Client: What are we starting from, and how does it sit?

The target, a Streptomyces anti-sigma factor antagonist: MPFSQLTVHRHDRRNRALITLAGEIDLESAPLVRGSLERCLRDGIRTIDVDLTRVTFCDCSGLNAFLHAAQQTTMAGGTLRLHHPPTTLAQILDLTGCQFLLLGLPFGHVPPPVGDTPAAPRPAPPHRSVPLAPVLSGNVR

The starting 90-residue minibinder: SYEDLPPEERLLFRIKRRAAFLFYLEFAKARRARLGLAAFEPFTAAEREEFARFLRAKLREHFRRDGVEVDEEIIREVLEHGEDSLRNLQ

Folding the sequences together gives this model.
Amino acid sequence: MPFSQLTVHRHDRRNRALITLAGEIDLESAPLVRGSLERCLRDGIRTIDVDLTRVTFCDCSGLNAFLHAAQQTTMAGGTLRLHHPPTTLAQILDLTGCQFLLLGLPFGHVPPPVGDTPAAPRPAPPHRSVPLAPVLSGNVR
Amino acid sequence: SYEDLPPEERLLFRIKRRAAFLFYLEFAKARRARLGLAAFEPFTAAEREEFARFLRAKLREHFRRDGVEVDEEIIREVLEHGEDSLRNLQ
């Protein structure tokens, strides 16, 4: 096998597409992901759901393909959402603040951070220097 | 990996690339926690050098039993792809 094995299945319903990926997303296979998502938009699809349940690995090459597609989808007024990311993708999404991909939010939308943001009121916020949870979430990094 | 390489060498290069990314995640997580960053920031020149030293050591240790050498190209590549992710967000 000279290249990474990645399979892509597409199922359309009206103007929505479910893209099911299986295998590994890396430098060699990321172009297939990018091309598949771009084709959805060219075909008039405006709601794209990507099922990653059978994806076992995804690096920054894969993340960059999803970011590119999310930007184009947002510009077209649509939504792109990732489901069941592999551990590597979940970790880099958390590190980079790209959780909007998991929520189907517009490209670059940054949910309120766990820390001190004016958009996240709490009933009784502590003013002591209590450390935040070690796990990154949303805009927190 | 290039098409000019034998299949077993292409597979080995892919395995090295995967390990390098996992160590990149380890380093980036520790850096974020240490610096208390709310968002991921690009590595400084000093941090890129620190990461390169970290990654060489980790890859040499990880592949020591296999007698496999560390490729400097893989180190540059994983840093470049991480920076590309940040550029796409900026």

Consultant: All structures and outcomes here are computed, not measured. The binder's first helix does most of the touching: Arg14 and Arg18 form salt bridges with target Glu24, Phe21 rests on target Phe57, Asp59, Cys60 and Thr88, and Leu25, Lys29 and Arg32 follow the target helix from Thr88 to Leu95. In the third helix, Ser85 hydrogen-bonds to target Asn64.

Client: Does the Ala39Thr, Asn88Asp mutant retain more or less affinity than the start?

Consultant: About the same is predicted, so the start stays. Loop position 39 makes no steady contact either way. Asp88 gives up Asn88's packing on target Leu67, which appears dispensable.

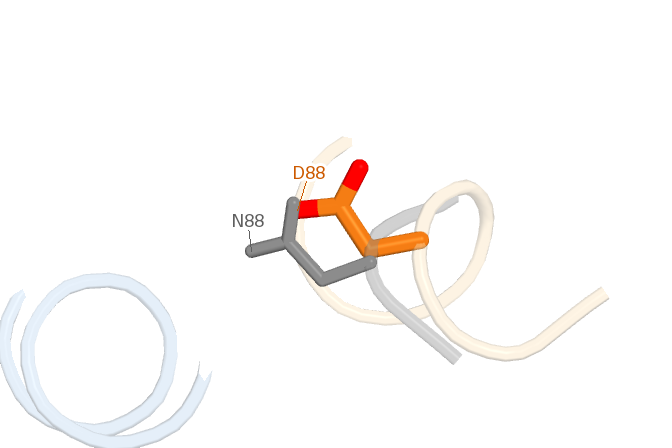
Asn88Asp, with old side chains gray, new ones orange and target residues blue, though none is near enough to draw here. Each close-up shows one of several predicted models, with close polar atoms joined by dashes; a bond that most other predictions lack is treated as absent in the text.

Client: What's the verdict on Arg18Leu, Leu25Arg and Ala28Glu?

Consultant: Very unfavourable in the prediction, with no reliable pose. Leucine cannot keep Arg18's salt bridge, and the other mutations put charges near greasy target Ile92 and Leu95. Any could be responsible.

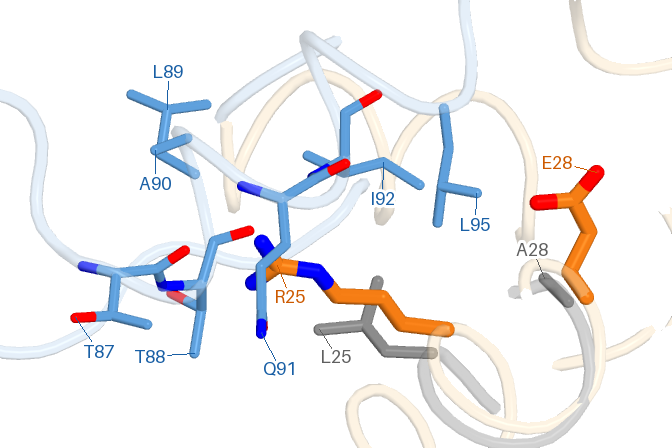
Leu25Arg and Ala28Glu on the earlier pose, beside target Thr88, Ile92 and Leu95.

Client: How do Arg17Tyr and Lys29Leu affect recognition of the target?

Consultant: Predicted recognition improves, making this the best design so far. Arg17 only grazed target Leu27, whereas tyrosine lies against it and Asp59. Leu29 adds target Gln91 to its Leu95 contact. The binder also shifts, bringing Tyr2 and Phe13 onto target Leu27, so broader hydrophobic contact may explain the gain.

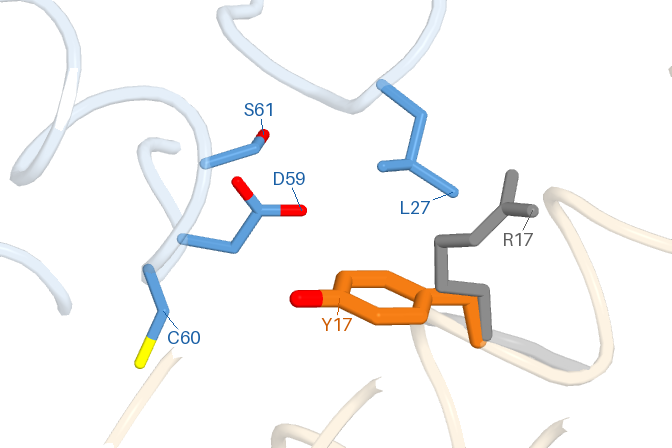
Arg17Tyr near target Leu27 and Asp59.

Client: What happens to binding with Tyr2Phe, Glu3Leu and Phe21Met?

Consultant: It is predicted to fall sharply, without a dependable pose. Tyr2 loses the hydroxyl for hydrogen bonding to target Glu28, and a flexible chain replaces the central Phe21 ring. Glu3 had no steady contact. Their effects can't be separated.

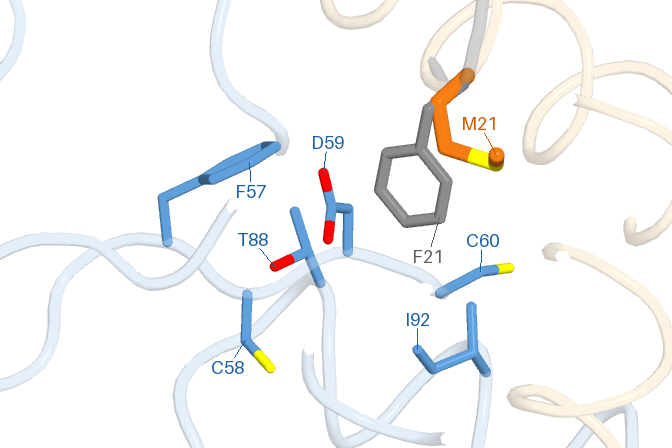
Phe21Met on the earlier pose, among target Phe57, Cys60 and Ile92.

Client: Does the Tyr2Leu, Phe40Leu, His62Lys mutant retain more or less affinity than the best design so far?

Consultant: Far less, as modelled. Leu2 loses target Leu27 and the hydrogen bond to Glu28. Lys62, in the second helix, drops His62's contacts with the target's tail at Ala120 to Arg122. Leu40 gains a backbone hydrogen bond to target Leu95, apparently too little compensation.

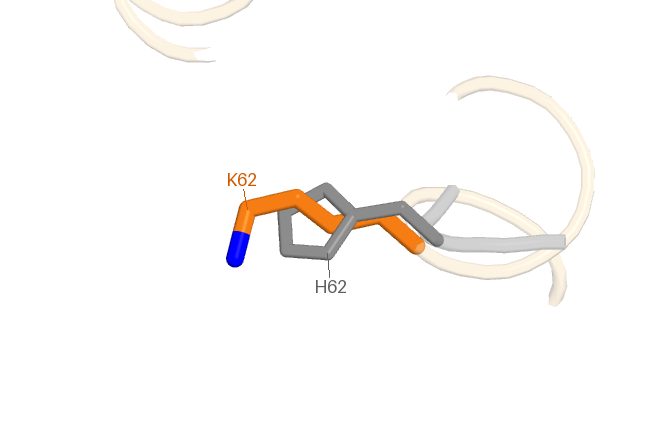
His62Lys, with no target residue close enough to draw.

Client: What's the verdict on Arg18Leu, Leu25Ile, Leu29Gly and His62Leu?

Consultant: Much weaker predicted binding, and no trustworthy pose. Arg18's salt bridges to target Glu24 and Asp26 become impossible, as does His62's side-chain hydrogen bond to the tail. Glycine removes packing on target Gln91 and Leu95 and, like branched Ile25, may unsettle the helix.

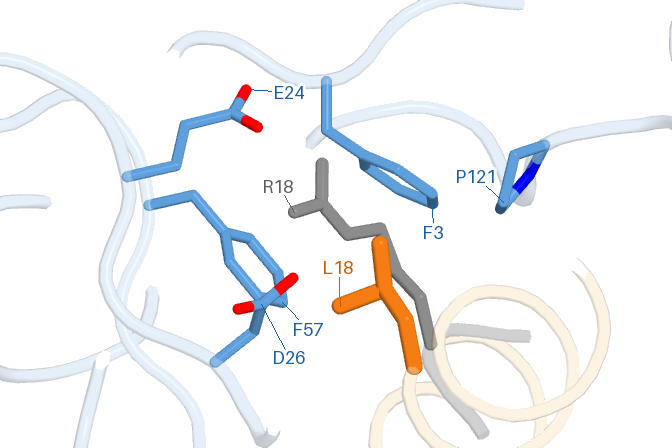
Arg18Leu on the earlier pose, near target Glu24, Asp26 and Phe57.

Client: Could you help me understand how Leu22Val and Ser85His affect recognition?

Consultant: Recognition suffers in the model. Residue 22 leaves target Pro118 and Ala120 for Phe57. Bulkier His85 reaches target Cys60 and keeps one hydrogen bond to Asn64 but loses the backbone one. Tyr2 and Phe13 slip off target Leu27, which may contribute.

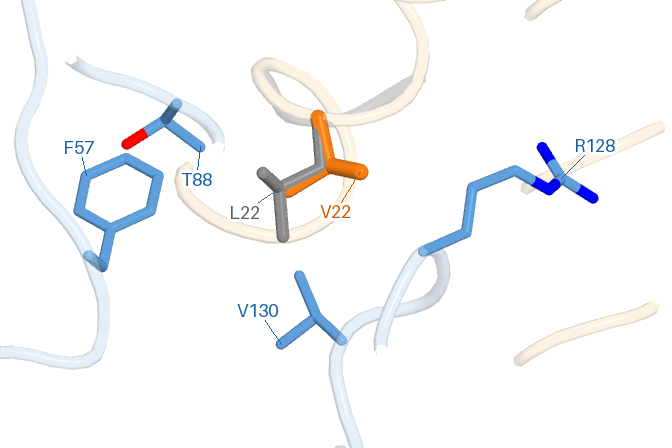
Leu22Val near target Phe57 and Thr88.

Client: What happens with Leu12Phe, Phe21Asn, His62Glu and Arg65Glu?

Consultant: Binding likely drops a long way, and no convincing pose emerges. Small, polar asparagine seems ill suited to Phe21's largely hydrophobic site. The other three positions lay by the target's tail, where removing Arg65's repulsion with target Arg122 doesn't rescue the mutant.

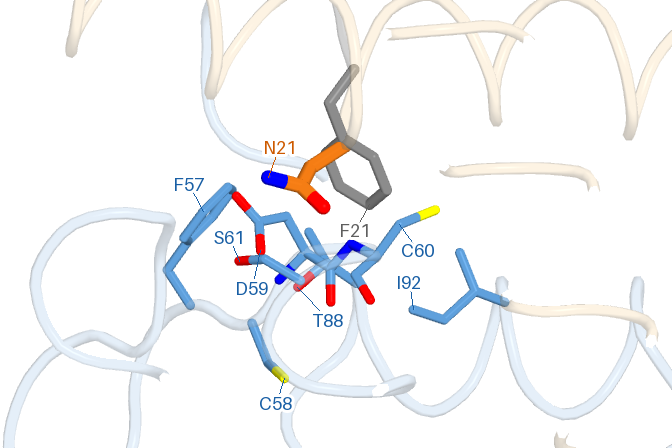
Phe21Asn on the earlier pose, facing target Phe57, Cys60 and Ile92.

Client: Does the Phe21Tyr, Leu22Phe, Arg32Lys mutant retain more or less affinity?

Consultant: Much less is expected. Tyr21 hydrogen-bonds to the target's Cys60 backbone but loses Thr88, and Phe22 leaves the tail. Lys32 preserves a salt bridge to target Asp94. Perhaps the larger rings displace the helix, since Tyr2 and Phe13 lose target Leu27.

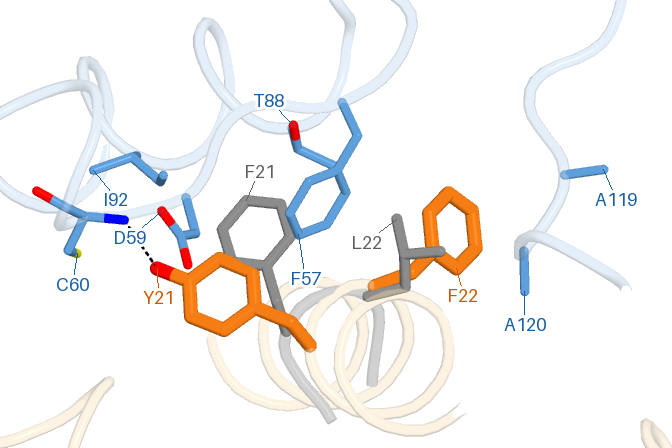
Phe21Tyr and Leu22Phe near target Phe57, Cys60 and Thr88.

Client: What's the verdict on Arg18Asp, Asp66Asn, His81Met and Asp84Tyr?

Consultant: Strongly unfavourable by prediction, with the pose left uncertain. Asp18 would put negative charge beside target Glu24 and Asp26, a plausible repulsion. Asn66 also forfeits a salt bridge to target Arg122, while positions 81 and 84 both change beside target Asn64.

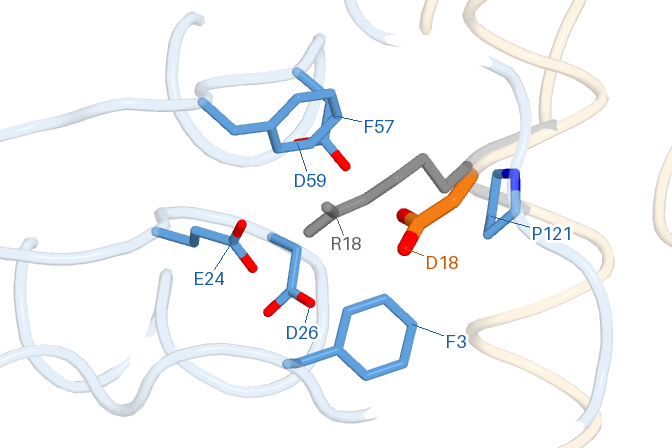
Arg18Asp on the earlier pose, beside target Glu24 and Asp26.

Client: How do Leu12Gln, Leu22Val, Leu25Met and Phe63Tyr affect recognition?

Consultant: It looks essentially the same in the model, so none is kept. Positions 12, 22 and 63 let go of the target's tail, while Met25 trades target Thr88 for Ile92 and Leu95. These changes may offset each other.

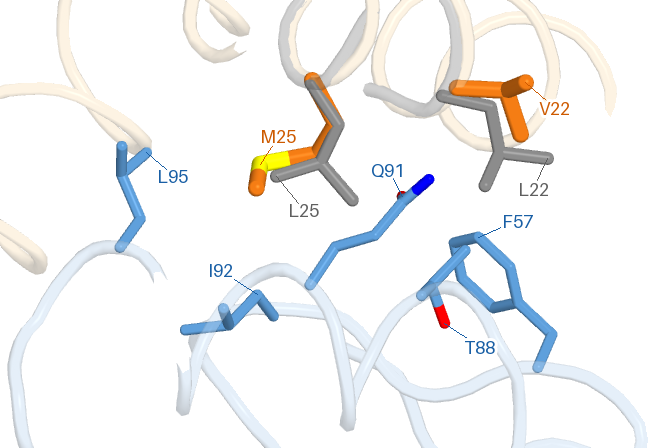
Leu25Met and Leu22Val near target Phe57, Ile92 and Leu95.

Client: What happens with Tyr2Phe, Tyr24Leu, Leu29Lys and Leu37Glu?

Consultant: Binding likely goes up, and this becomes the best design so far. Tyr24 only brushed target Cys60, but Leu24 packs against Ile92. As the binder shifts, Phe21 gains target Cys58, Leu63 and Leu89, suggesting a deeper fit. Phe2 still covers target Leu27 and Glu28 without the hydrogen bond, the restored Lys29 keeps target Leu95, and Glu37 hardly makes contact.

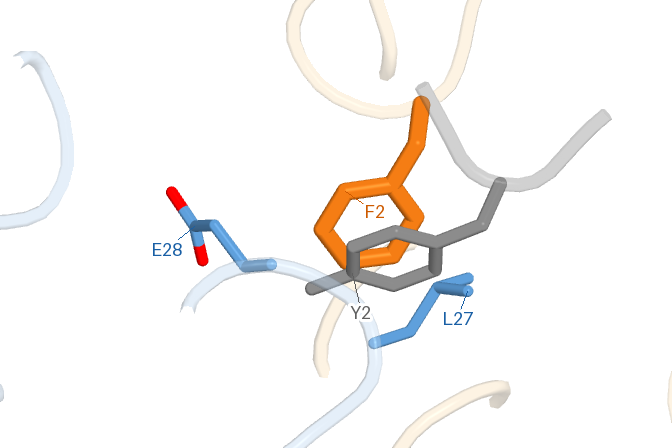
Tyr2Phe beside target Leu27 and Glu28.

Client: Does the Phe2Leu, Tyr17Glu, Arg18Leu mutant retain more or less affinity?

Consultant: Far less is predicted, with no credible pose. Two rings that covered target Leu27 go, Glu17 would face target Asp59, and Arg18's bridge to target Glu24 disappears. Losing positive charge and adding negative probably suits this acidic patch poorly.

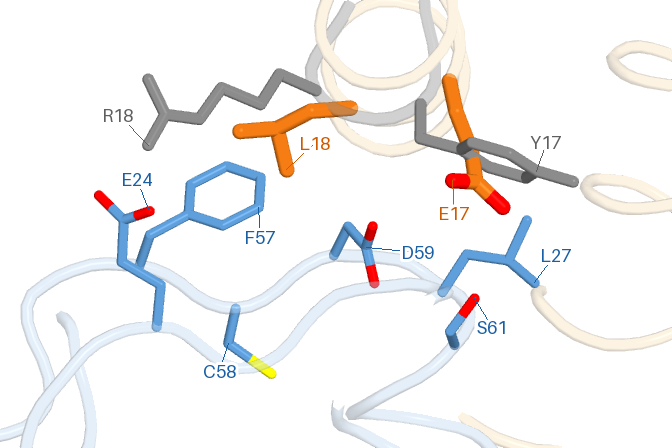
Arg18Leu and Tyr17Glu on the earlier pose, near target Glu24, Leu27 and Asp59.

Client: What's the verdict on Tyr17Gly, Phe21Met and Leu22Ile?

Consultant: Favourable: predicted binding improves, giving a new best design so far. Met21 keeps most of the ring's contacts, exchanging target Thr88 for Phe57. Gly17 relinquishes target Leu27, which Phe13 now covers, and Ile22 has no steady contact. Methionine's flexibility may suit the pocket, but it also appeared in a much poorer mutant, so context seems to matter.

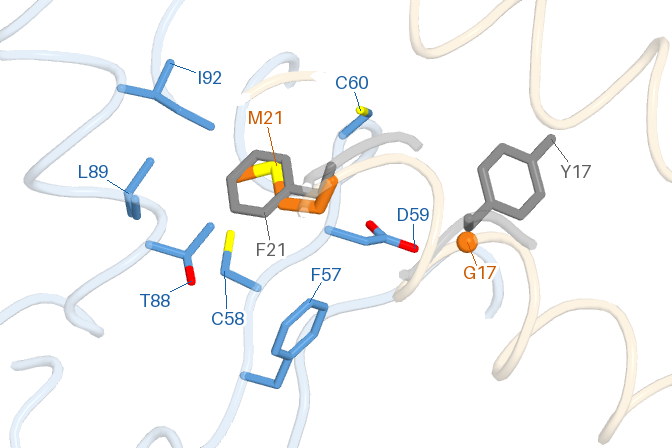
Phe21Met and Tyr17Gly near target Phe57, Asp59, Leu89 and Ile92.

Client: How do Phe2His, Arg10Asn and His81Leu affect recognition?

Consultant: Modelled recognition suffers. His2 leaves target Leu27 and Glu28, and neutral Asn10 loses Arg10's salt bridge to that glutamate. Leu81 merely skims the surface where His81 packed on target Leu27 and Ser61 and made a backbone hydrogen bond to Asn64. Each loss could contribute.

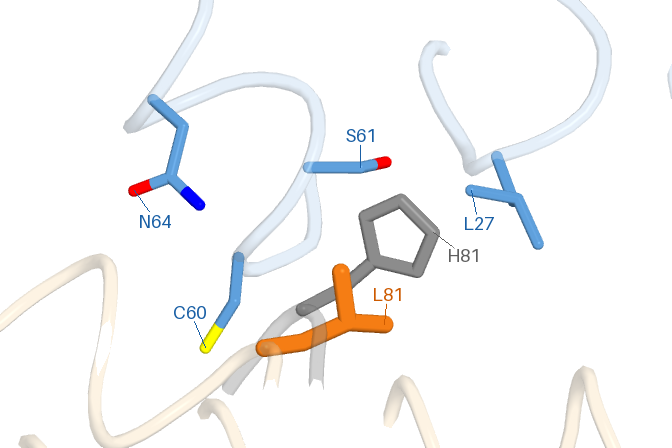
His81Leu near target Leu27, Ser61 and Asn64.

Client: What happens with Phe2Glu, Lys29Gln, His81Arg and Ser85Ile?

Consultant: Binding is predicted to fall steeply. Arg81 keeps only target Leu27, and Ile85 packs on target Leu63 and Asn64 instead of hydrogen-bonding. Asn88 gains a bond to target Asn64, apparently not enough. Glu2 loses contact with like-charged target Glu28, while Gln29 still meets target Leu95.

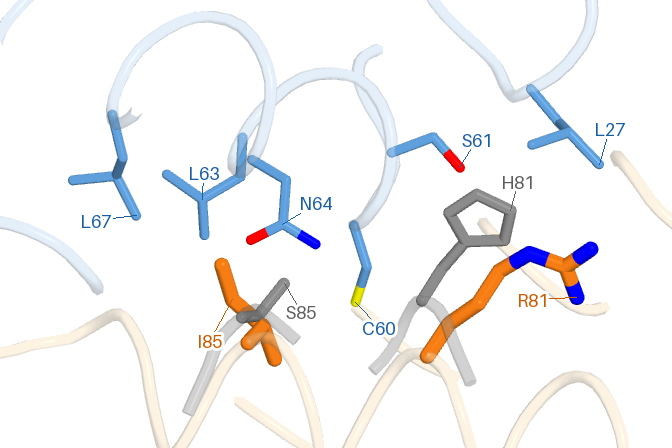
Ser85Ile and His81Arg near target Leu27, Leu63 and Asn64.

Client: Which design is best overall?

Consultant: The one carrying Tyr2Phe, Arg17Gly, Phe21Met, Leu22Ile, Tyr24Leu and Leu37Glu relative to the start. It is predicted to bind far better, with a confidently modelled interface.

Its sequence: SFEDLPPEERLLFRIKGRAAMIFLLEFAKARRARLGEAAFEPFTAAEREEFARFLRAKLREHFRRDGVEVDEEIIREVLEHGEDSLRNLQ

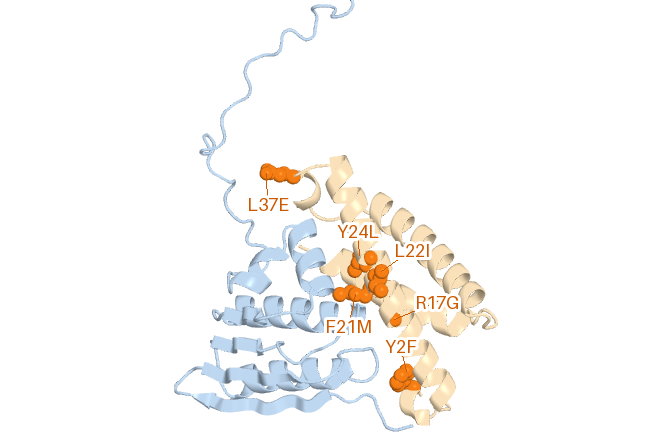
The final complex, with the target pale blue, the binder pale orange and side chains that differ from the start as orange spheres.

Client: So what does this target want from a binder?

Consultant: The predictions favor a hydrophobic core, although mutations always came in groups, so individual credit is inferred. Binder position 21 suits methionine or phenylalanine, between target Phe57, Cys60, Leu63, Leu89 and Ile92. Leu24 and Leu25 cover target Ile92, with Phe40 and Leu89 extending the packing around target Thr96. Aromatic rings at binder positions 2 and 13 suit target Leu27.

Around that core, they favor arginines at binder positions 10, 14 and 18 against target Glu28, Asp26 and Glu24, and hydrogen bonds from His81 and Ser85 to target Asn64. Contacts with the target's tail appear expendable.

Avoid replacing Arg18, since every mutant that did so lacked a reliable pose. The predictions also caution against acidic residues facing the acidic patch, polar groups at position 21, charge at 25 and bulk at 85.